# A nanobody against a bacterial PIN domain-containing protein

The surface this nanobody covers on its target, a bacterial PIN domain-containing protein, is built mostly from helices, with small contributions from loops. It mixes exposed aromatic and aliphatic side chains with charged ones, several of them acidic.

Target sequence: MIAADTSAWVDYSKGVESSCSKHLEAAIFDGSLTMPAPVLFEILSAPGLTKEAEKSILELPRLEITTGFWDRAGRLRRAILKIGLKARSMDCLIAQNCIDHGIGLIASDRDFRHYLKFGLKIV

Starting nanobody sequence: DVQLVESGGGVVQPGGSLRLSCVASGYTASISSMGWYRQAPGKEREKVAHINRSGDTSYADSAKGRFTISRDESKNTVYLQMNSLRPEDTAAYYCRALDRLLLRMYWGQGTLVTVSS

The predicted pose of the binder on its target:
């Protein structure tokens, strides 16, 4: 099972063939894709999301929020900020959700590399 | 909706070859990925091969080096060339397609491949 960052979904939906959007497409085809809760939030926020695409997205397996997730995510963000690195709140939530499940993340944003030492797998 | 129709299945001896075809019809403009799955008796359906619109391919380990997926965009058709067939390749072979805009997967009805003497 594998997850994808919101930017991969944006590229995919626009038909942009990036390394990440191709990887996402292969994961959908293979049936190996899972949905992080923060990514689902961002996708469902899109004004142009069609009824059909929404139905399909809602049927994807999800990375459930586990006990203590919010505490861990907050501490994760603090640890990164303390060493002077950029750590957006949404990225921290996505990273912690994947870390908690041991799931690799399809992502092109280099800021996700800050989370590797905390157990994030970038694929 | 999209319909997928497979053909080319049959009975062949071990070491033989078959070429499967799958034609997509209907609302095919946003079909991005196509490929093949198979299901042997008493087993779960498994991926065999995938091809995207750019022509990038991937294969299951059991298919690498023996099977080749290809795609003809002008005919909305995907092919599976199966060489060096073995008795364990005996299965129903299903075409699969992904609609990029709807995020919907389609299945064909299947074509039977039997490898036996």
């Amino acid at each position: 099972m594998i997850a994808a960052d919101t930017s991969a979904w944006v590229d995919y939906s626009k038909g942009v063939e990036s390394s990440c959007s191709k990887h996402l497409e292969a994961a959908i085809f293979d049936g190996s894709l899972t949905m992080p809760a923060p990514v689902l939030f961002e996708i469902l926020s899109a004004p142009g999301l069609t009824k059909e695409a929404e139905k399909s997205i809602l049927e994807l397996p999800r990375l459930e929020i586990t006990t203590g997730f919010w505490d861990r995510a907050g501490r994760l963000r603090r640890a990164i900020l303390k060493i002077g690195l950029k750590a957006r709140s949404m990225d921290c939530l996505i990273a912690q959700n994947c870390i908690d499940h041991g799931i690799g993340l399809i992502a092109s944003d280099r800021d996700f590399r800050h989370y590797l030492k905390f157990g994030l797998k970038i694929v | 909706d999209v319909q997928l129709v497979e053909s080319g299945g049959g009975v062949v001896q071990p070491g033989g070859s078959l070429r499967l075809s799958c034609v997509a019809s209907g609302y095919t403009a946003s079909i991005s990925s196509m490929g093949w799955y198979r299901q042997a008796p008493g087993k779960e359906r498994e991926k065999v091969a995938h091809i995207n619109r750019s022509g990038d391919t991937s294969y299951a380990d059991s298919a690498k080096g023996r099977f080749t997926i290809s795609r003809d965009e002008s005919k909305n058709t995907v092919y599976l060339q199966m060489n060096s067939l073995r008795p364990e390749d005996t299965a129903a072979y299903y075409c699969r397609a992904l609609d990029r805009l709807l995020l919907r997967m389609y299945w064909g009805q299947g074509t039977l491949v039997t490898v036996s003497s």

Residues are numbered sequentially along each chain, without an antibody numbering scheme. In the starting complex, the binder's CDR3 lies over the target's Trp9, Tyr12, Ile28, Ser56 and Ile57. CDR1 meets target Glu25, CDR2 reaches Glu17 and Lys22, and the framework touches Asp30, while residues from all these regions surround target Phe29. Every structure and binding effect described here is computed, and none has been measured.

Each step makes one or more changes to the current lead, initially the starting design, and is judged against it.

Step 1. R96F/L101V/L102Y, all in CDR3, has a strongly negative predicted effect. In the lead, binder Arg96 rests on target Phe29 and Leu101 grazes Ala53, while Leu102 lies against Glu52 and hydrogen-bonds to Ser56 through its backbone. The new aromatic rings may crowd these sites, but the variant has no reliable modelled pose in which to check this.

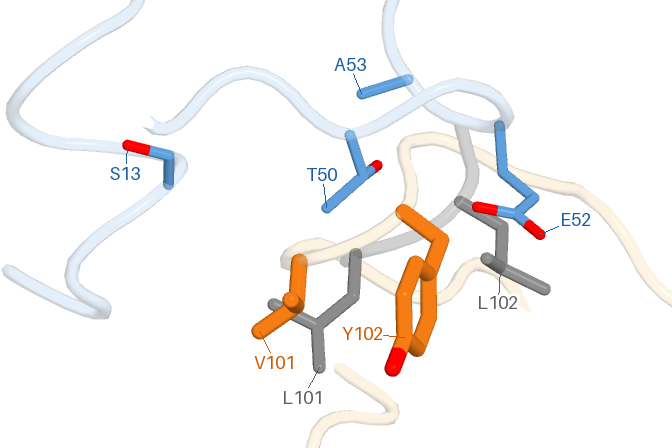
L102Y and L101V near target Ser13, Thr50, Glu52 and Ala53, with old side chains in gray, new ones in orange and target residues in blue. Each close-up shows one of several predicted models, with close polar atoms joined by dashes; a bond that most other predictions lack is treated as absent in the text.

Step 2. With S32L/H50V/S54R, predicted binding is much weaker. The changes remove the hydroxyls through which binder Ser32 and Ser54 can bond to target Glu25 and Glu17, along with the His50 ring that lies on Ala26 and Phe29. Lost polar partners are a plausible cause, although the variant cannot be placed on the target with confidence.

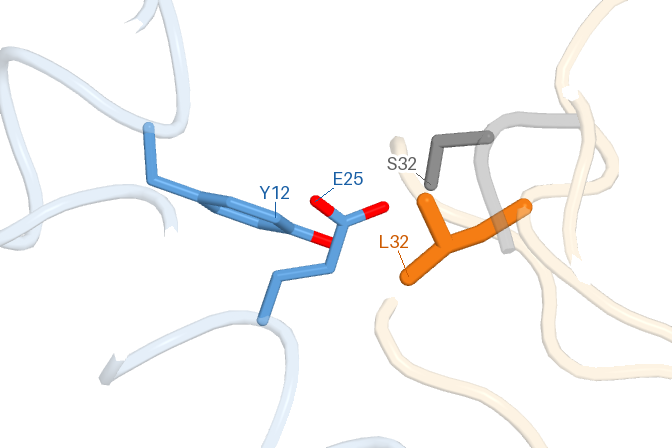
S32L beside target Tyr12 and Glu25.

Step 3. S33G, in CDR1, gives stronger predicted binding and becomes the current lead. Glycine gives up the serine's side-chain hydrogen bond to target Glu25 and its packing on Glu25 and Phe29, but keeps the backbone bond to Glu25. Next door, binder Ser32 gains a hydrogen bond to target Tyr12 and settles against Tyr12 and Glu25. The benefit probably comes from this better seating of the neighbor.

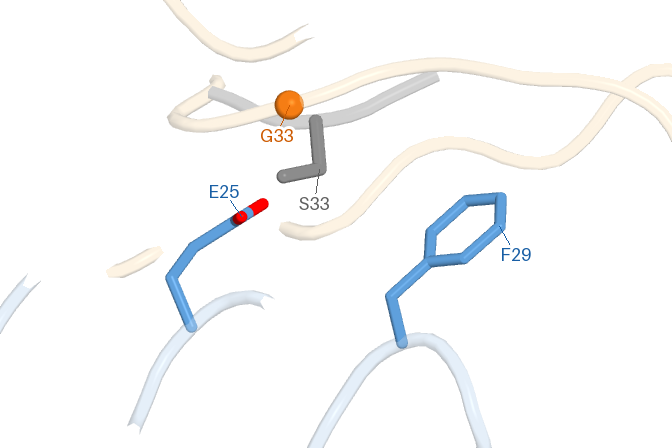
S33G with target Glu25 and Phe29.

Step 4. The predicted effect of G33H/L102T/L103T is negative. Binder His33 touches target Glu25, Ala26 and Phe29 and bonds to Glu25, but the backbone bond disappears, as do the contacts Ser32 has just gained. Thr102 behaves much like leucine. Thr103 hydrogen-bonds to target Tyr12 but leaves Trp9 and Ile57, suggesting that a short polar group covers this hydrophobic patch poorly.

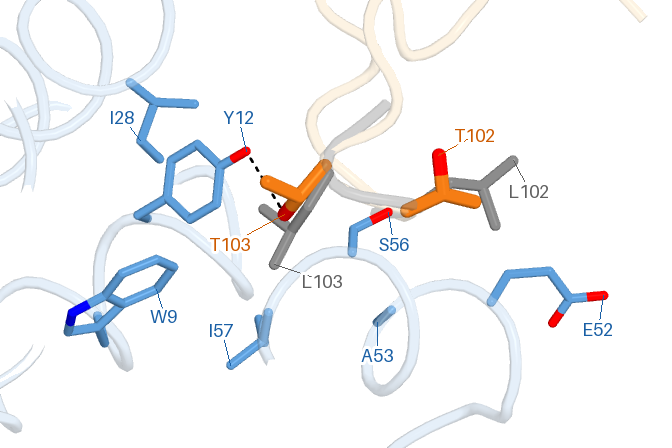
L103T and L102T among target Trp9, Tyr12, Ile28, Glu52, Ala53, Ser56 and Ile57.

Step 5. S32Y/G33M/L103T weakens predicted binding greatly. Binder Tyr32 bonds to target Glu17 in place of Tyr12 and Glu25, and Met33 covers Glu25, Ala26 and Phe29 without the backbone bond. Thr103 again loses Trp9 and Ile57. A new salt bridge from binder Arg100 to target Glu17 apparently cannot offset these losses.

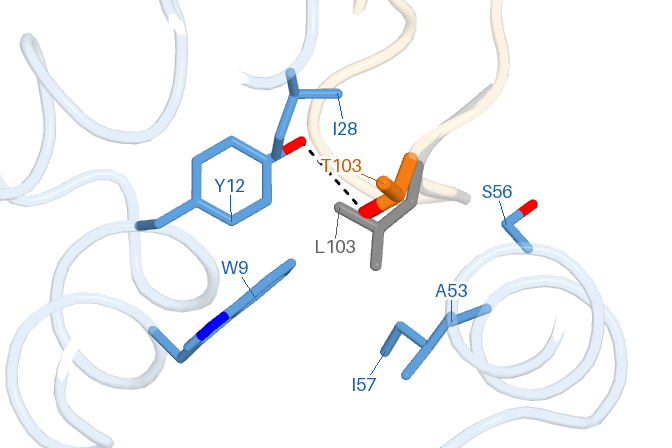
L103T amid target Trp9, Tyr12, Ile28, Ala53, Ser56 and Ile57.

Step 6. For S32G alone, the predicted effect is negative. The binder's serine hydrogen-bonds to and packs against both target Tyr12 and Glu25, whereas glycine only brushes Glu25. Binder Leu102 also slips off target Glu52. With glycine at position 33, the hydroxyl at 32 appears to be a useful anchor.

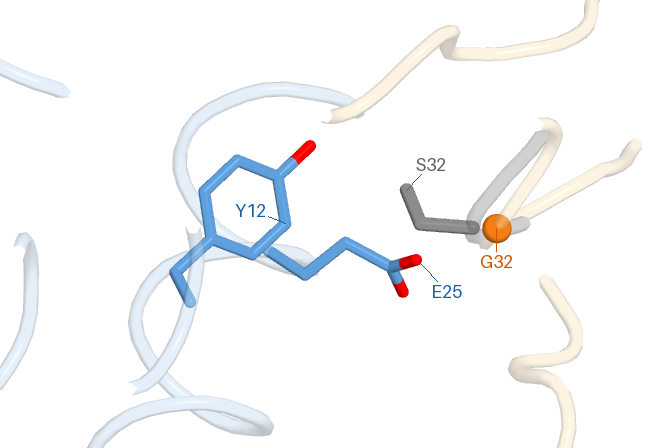
S32G next to target Tyr12 and Glu25.

Step 7. S54A/D56Y/L98P leaves predicted binding far weaker. In CDR2, it removes the hydrogen bond from Ser54 to target Glu17 and the salt bridge from Asp56 to target Lys22. In CDR3, proline replaces a leucine that touches target Tyr12, Glu25 and Ile28, and may also distort the loop. No dependable pose emerges, so these costs cannot be separated.

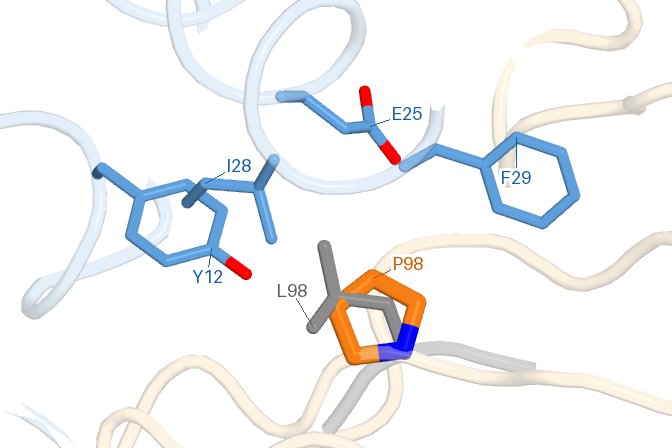
L98P with target Tyr12, Glu25, Ile28 and Phe29.

Step 8. M105F, in CDR3, has a large negative predicted effect. Phenylalanine meets the same target residues as methionine, Ile28 and Phe29, but its surroundings shift. Binder Arg96 leaves Phe29 as Leu98 moves onto it, Ser32 stops packing against target Glu25, and His50 trades Ala26 for Glu25. The rigid ring may disturb this lead's fit, though the contacts hardly explain so large a drop.

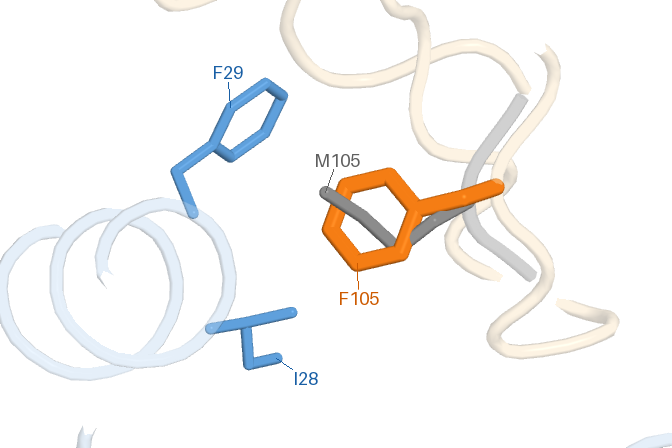
M105F against target Ile28 and Phe29.

Step 9. Predicted binding is also much weaker with S30G/S32G/M105F. Binder position 30 has no lasting contact before or after. Gly32 gives up the serine's hydrogen bonds, and with Phe105 present, Arg96 again leaves target Phe29. New bonds from the CDR2 backbone to target Glu17 do not rescue two changes that are each unfavorable in this lead.

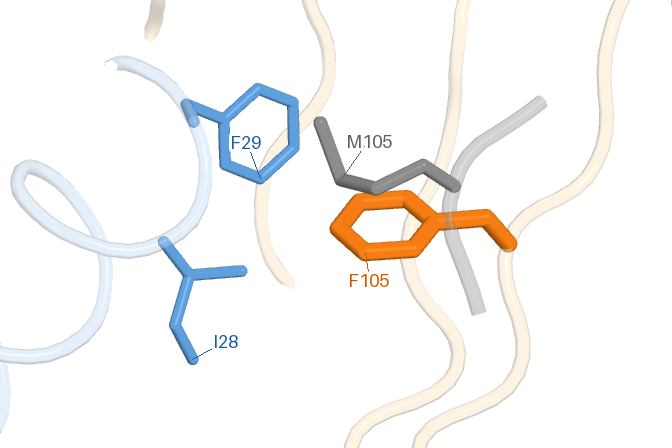
M105F beside target Ile28 and Phe29.

Step 10. G35L/S54K/R100I has a sharply negative predicted effect. Leucine adds bulk where binder Gly35 just reaches target Phe29, and lysine replaces the serine bonded to target Glu17. Isoleucine cannot reproduce the side-chain hydrogen bond from Arg100 to the backbone of target Ser13. Any of these might contribute, but the modelled complex is too uncertain to tell.

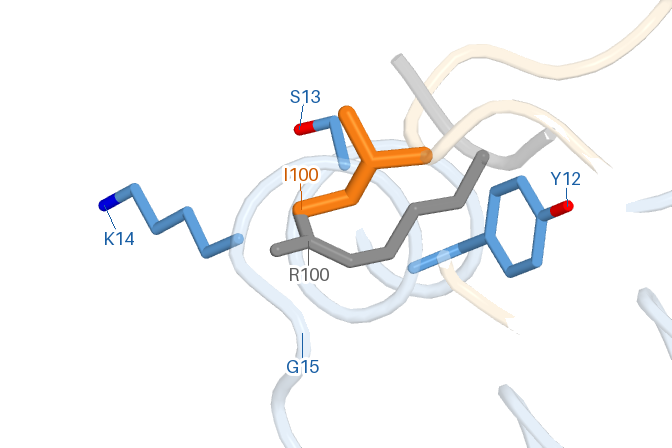
R100I near target Tyr12, Ser13, Lys14 and Gly15.

Step 11. Under S32G/S58T/R104K, predicted binding falls steeply. Gly32 once more forfeits the bonds to target Tyr12 and Glu25, and binder Leu98 loses touch with Glu25. Position 58 makes no steady contact, and position 104 only skims the target with either side chain. The contacts do not show why the penalty exceeds that of S32G alone.

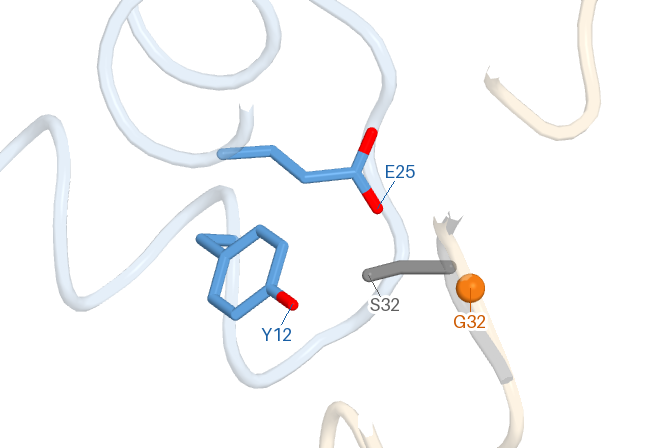
S32G with target Tyr12 and Glu25.

Step 12. The predicted effect of S32Y/H50Y/S54N is strongly negative. Binder Tyr50 and Asn54 preserve their predecessors' hydrogen bonds to target Glu25 and Glu17. Tyr32, however, merely leans on Glu25, and the bonds from the Gly33 backbone to Glu25 and from Arg100 to the target's Ser13 backbone disappear. The added rings may push the binder out of position.

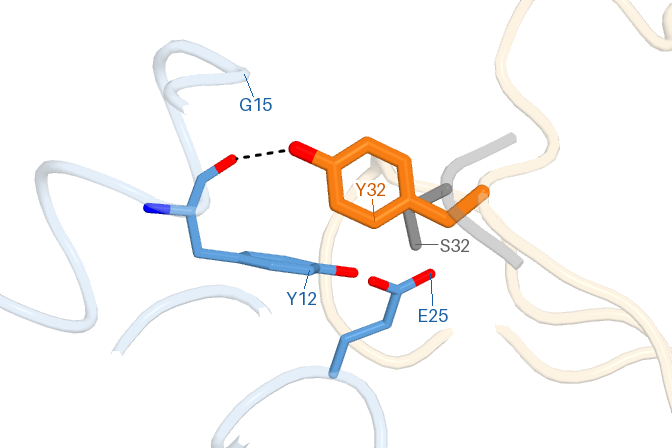
S32Y near target Tyr12, Gly15 and Glu25.

Step 13. S32G/G33I/L102D has a positive predicted effect, and all three changes enter the current lead. Binder Ile33 covers target Glu25, Ala26 and Phe29 while keeping the backbone bond to Glu25, a combination that neither histidine nor methionine achieves. This packing may compensate for the lost Ser32 hydroxyl. Asp102 retains the leucine's contacts with target Glu52 and Ser56, despite bringing like charges together, and binder Leu103 now packs against Ser56. No single change can be given the credit.

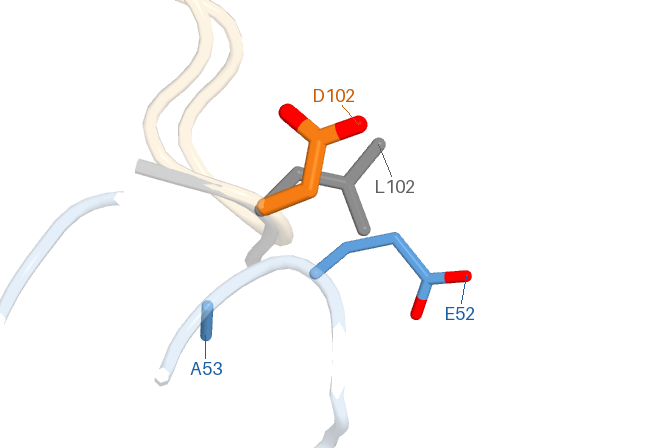
L102D with target Glu52 and Ala53.

Step 14. R104K leaves predicted binding essentially unchanged, and the lead keeps arginine. Both side chains are long and positively charged, and both only graze target Ser56, as befits a position at the edge of the interface.

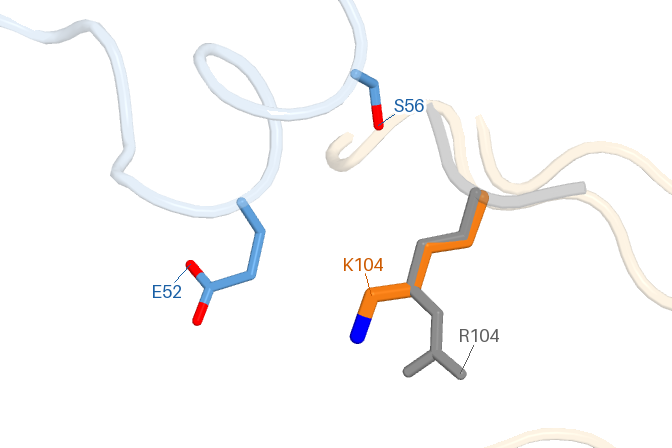
R104K near target Glu52 and Ser56.

Step 15. With R100L, predicted binding is far weaker. Binder Arg100 lies on target Tyr12 and hydrogen-bonds to its backbone. Leucine still packs there, adds contact with Glu25 and bonds to Tyr12 through its own backbone, but its side chain cannot donate a hydrogen bond. Arginine probably suits this site because its positive tip can reach exposed carbonyls at the end of a target helix.

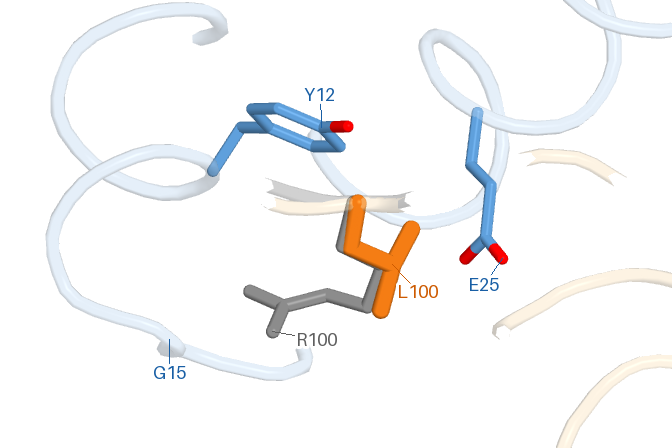
R100L among target Tyr12, Gly15 and Glu25.

Step 16. L101M/R104K/M105F strengthens predicted binding and becomes the current lead. Binder Met101 lightly touches target Ser13 and Thr50 as well as Ala53, while Lys104 makes no lasting contact. Phe105 covers target Ile28 and Phe29, where this lead's methionine reaches only Phe29, and binder Leu98 joins it on Phe29. Arg100 exchanges its bond to the Tyr12 backbone for packing on target Gly15. Unlike in step 8, Arg96 stays on Phe29, so the value of phenylalanine seems to depend on the surrounding sequence.

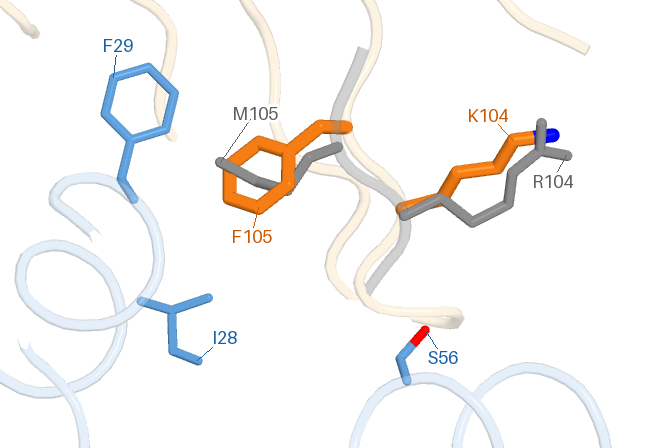
M105F and R104K with target Ile28, Phe29 and Ser56.

Step 17. For H50P, in CDR2, the predicted effect is negative. Proline still touches target Phe29, and binder Lys47 gains packing against Asp30, so the contacts offer little explanation. Proline lacks a backbone NH and may strain the strand that supports this face of the nanobody.

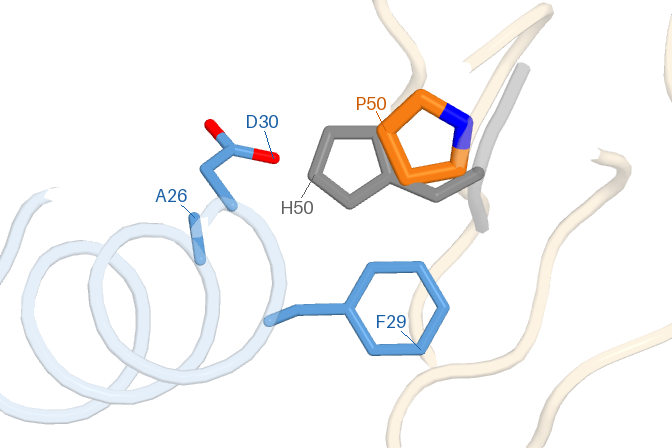
H50P near target Ala26, Phe29 and Asp30.

Step 18. D56A/M101L/F105V gives weaker predicted binding. Binder Ala56 cannot form the salt bridge to target Lys22, Leu101 keeps only a glancing contact with Ala53, and Val105 falls short of Ile28 and Phe29. Losing both a charge pair and hydrophobic cover probably outweighs the new hydrogen bonds to target Asp30 and Tyr12.

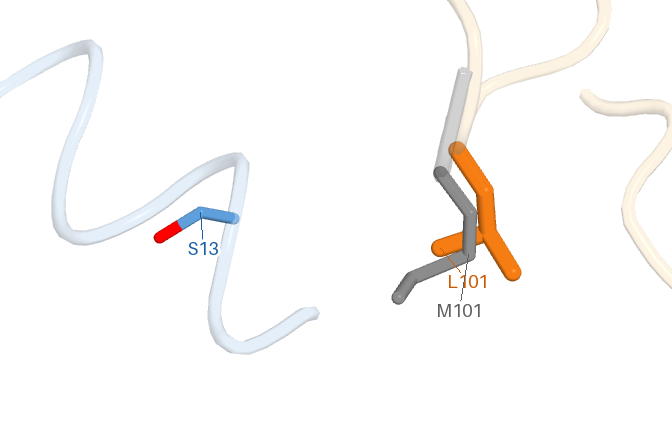
M101L beside target Ser13.

Step 19. I33V/N52G/L98F has a large negative predicted effect. The shorter binder Val33 keeps the backbone bond to target Glu25 but loses Ala26, and Gly52 no longer brushes Lys22. Phe98 holds target Ile28 while shifting from Phe29 to Tyr12. Binder Ser54 and Arg100 lose their bonds to target Glu17 and Ser13, suggesting that altered packing at the center unsettles the polar rim.

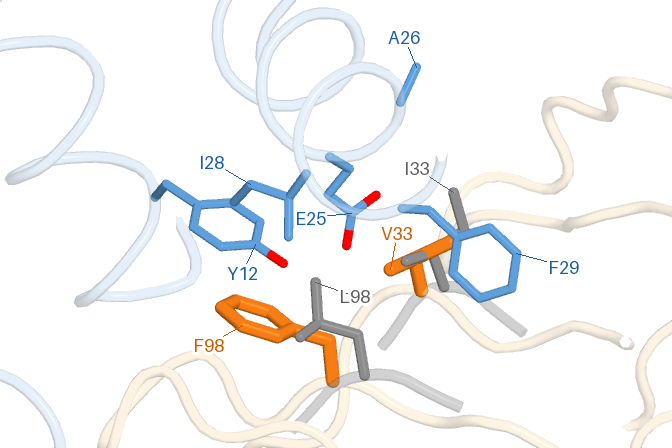
I33V and L98F among target Tyr12, Glu25, Ala26, Ile28 and Phe29.

The best design overall comes from step 16 and differs from the start by S32G/S33I/L101M/L102D/R104K/M105F. Its interface is modelled with confidence, and its predicted binding is far stronger than that of the starting nanobody.

Final nanobody sequence: DVQLVESGGGVVQPGGSLRLSCVASGYTASIGIMGWYRQAPGKEREKVAHINRSGDTSYADSAKGRFTISRDESKNTVYLQMNSLRPEDTAAYYCRALDRMDLKFYWGQGTLVTVSS

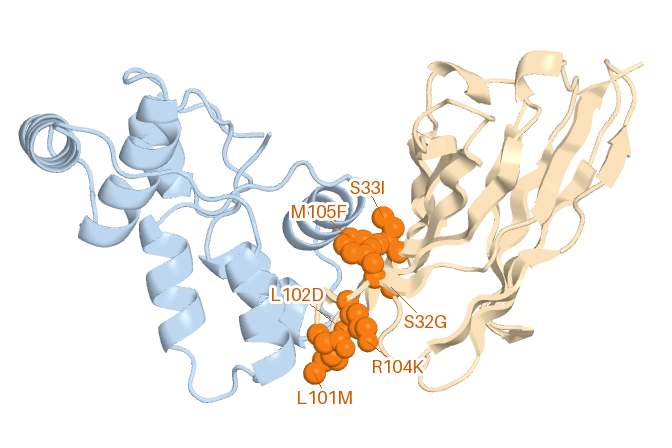
The whole final complex, with the target in pale blue, the binder in pale orange and side chains that differ from the start as orange spheres.

The predictions favor a binder that encloses target Phe29 and its neighbor Ile28. Binder Ile33, Tyr37, His50, Arg96, Leu98 and Phe105 supply this cover, with Tyr37 and Arg96 also bonding to the Phe29 backbone. Position 33 does best with a branched hydrophobic side chain that reaches target Ala26 while preserving the backbone bond to Glu25. A second patch, formed by target Trp9, Tyr12 and Ile57, appears to need a nonpolar residue such as Leu103.

Around these patches, the predictions favor matched polar groups. Most clearly, binder Arg100 should reach the target backbone near Tyr12 and Ser13. The best design also retains Ser54 against target Glu17, Asp56 against Lys22, Lys47 against Asp30, and the backbone of residue 102 against Ser56. Position 104 accepts arginine or lysine.

The models argue against leucine at 100 and proline at 50. Bulky residues at 32 and threonine at 103 also fare poorly, though only ever alongside other changes. Gly32 and Phe105 each weaken predicted binding when introduced alone, yet both belong to the best design, so they are favored only together with the changes that accompany them there.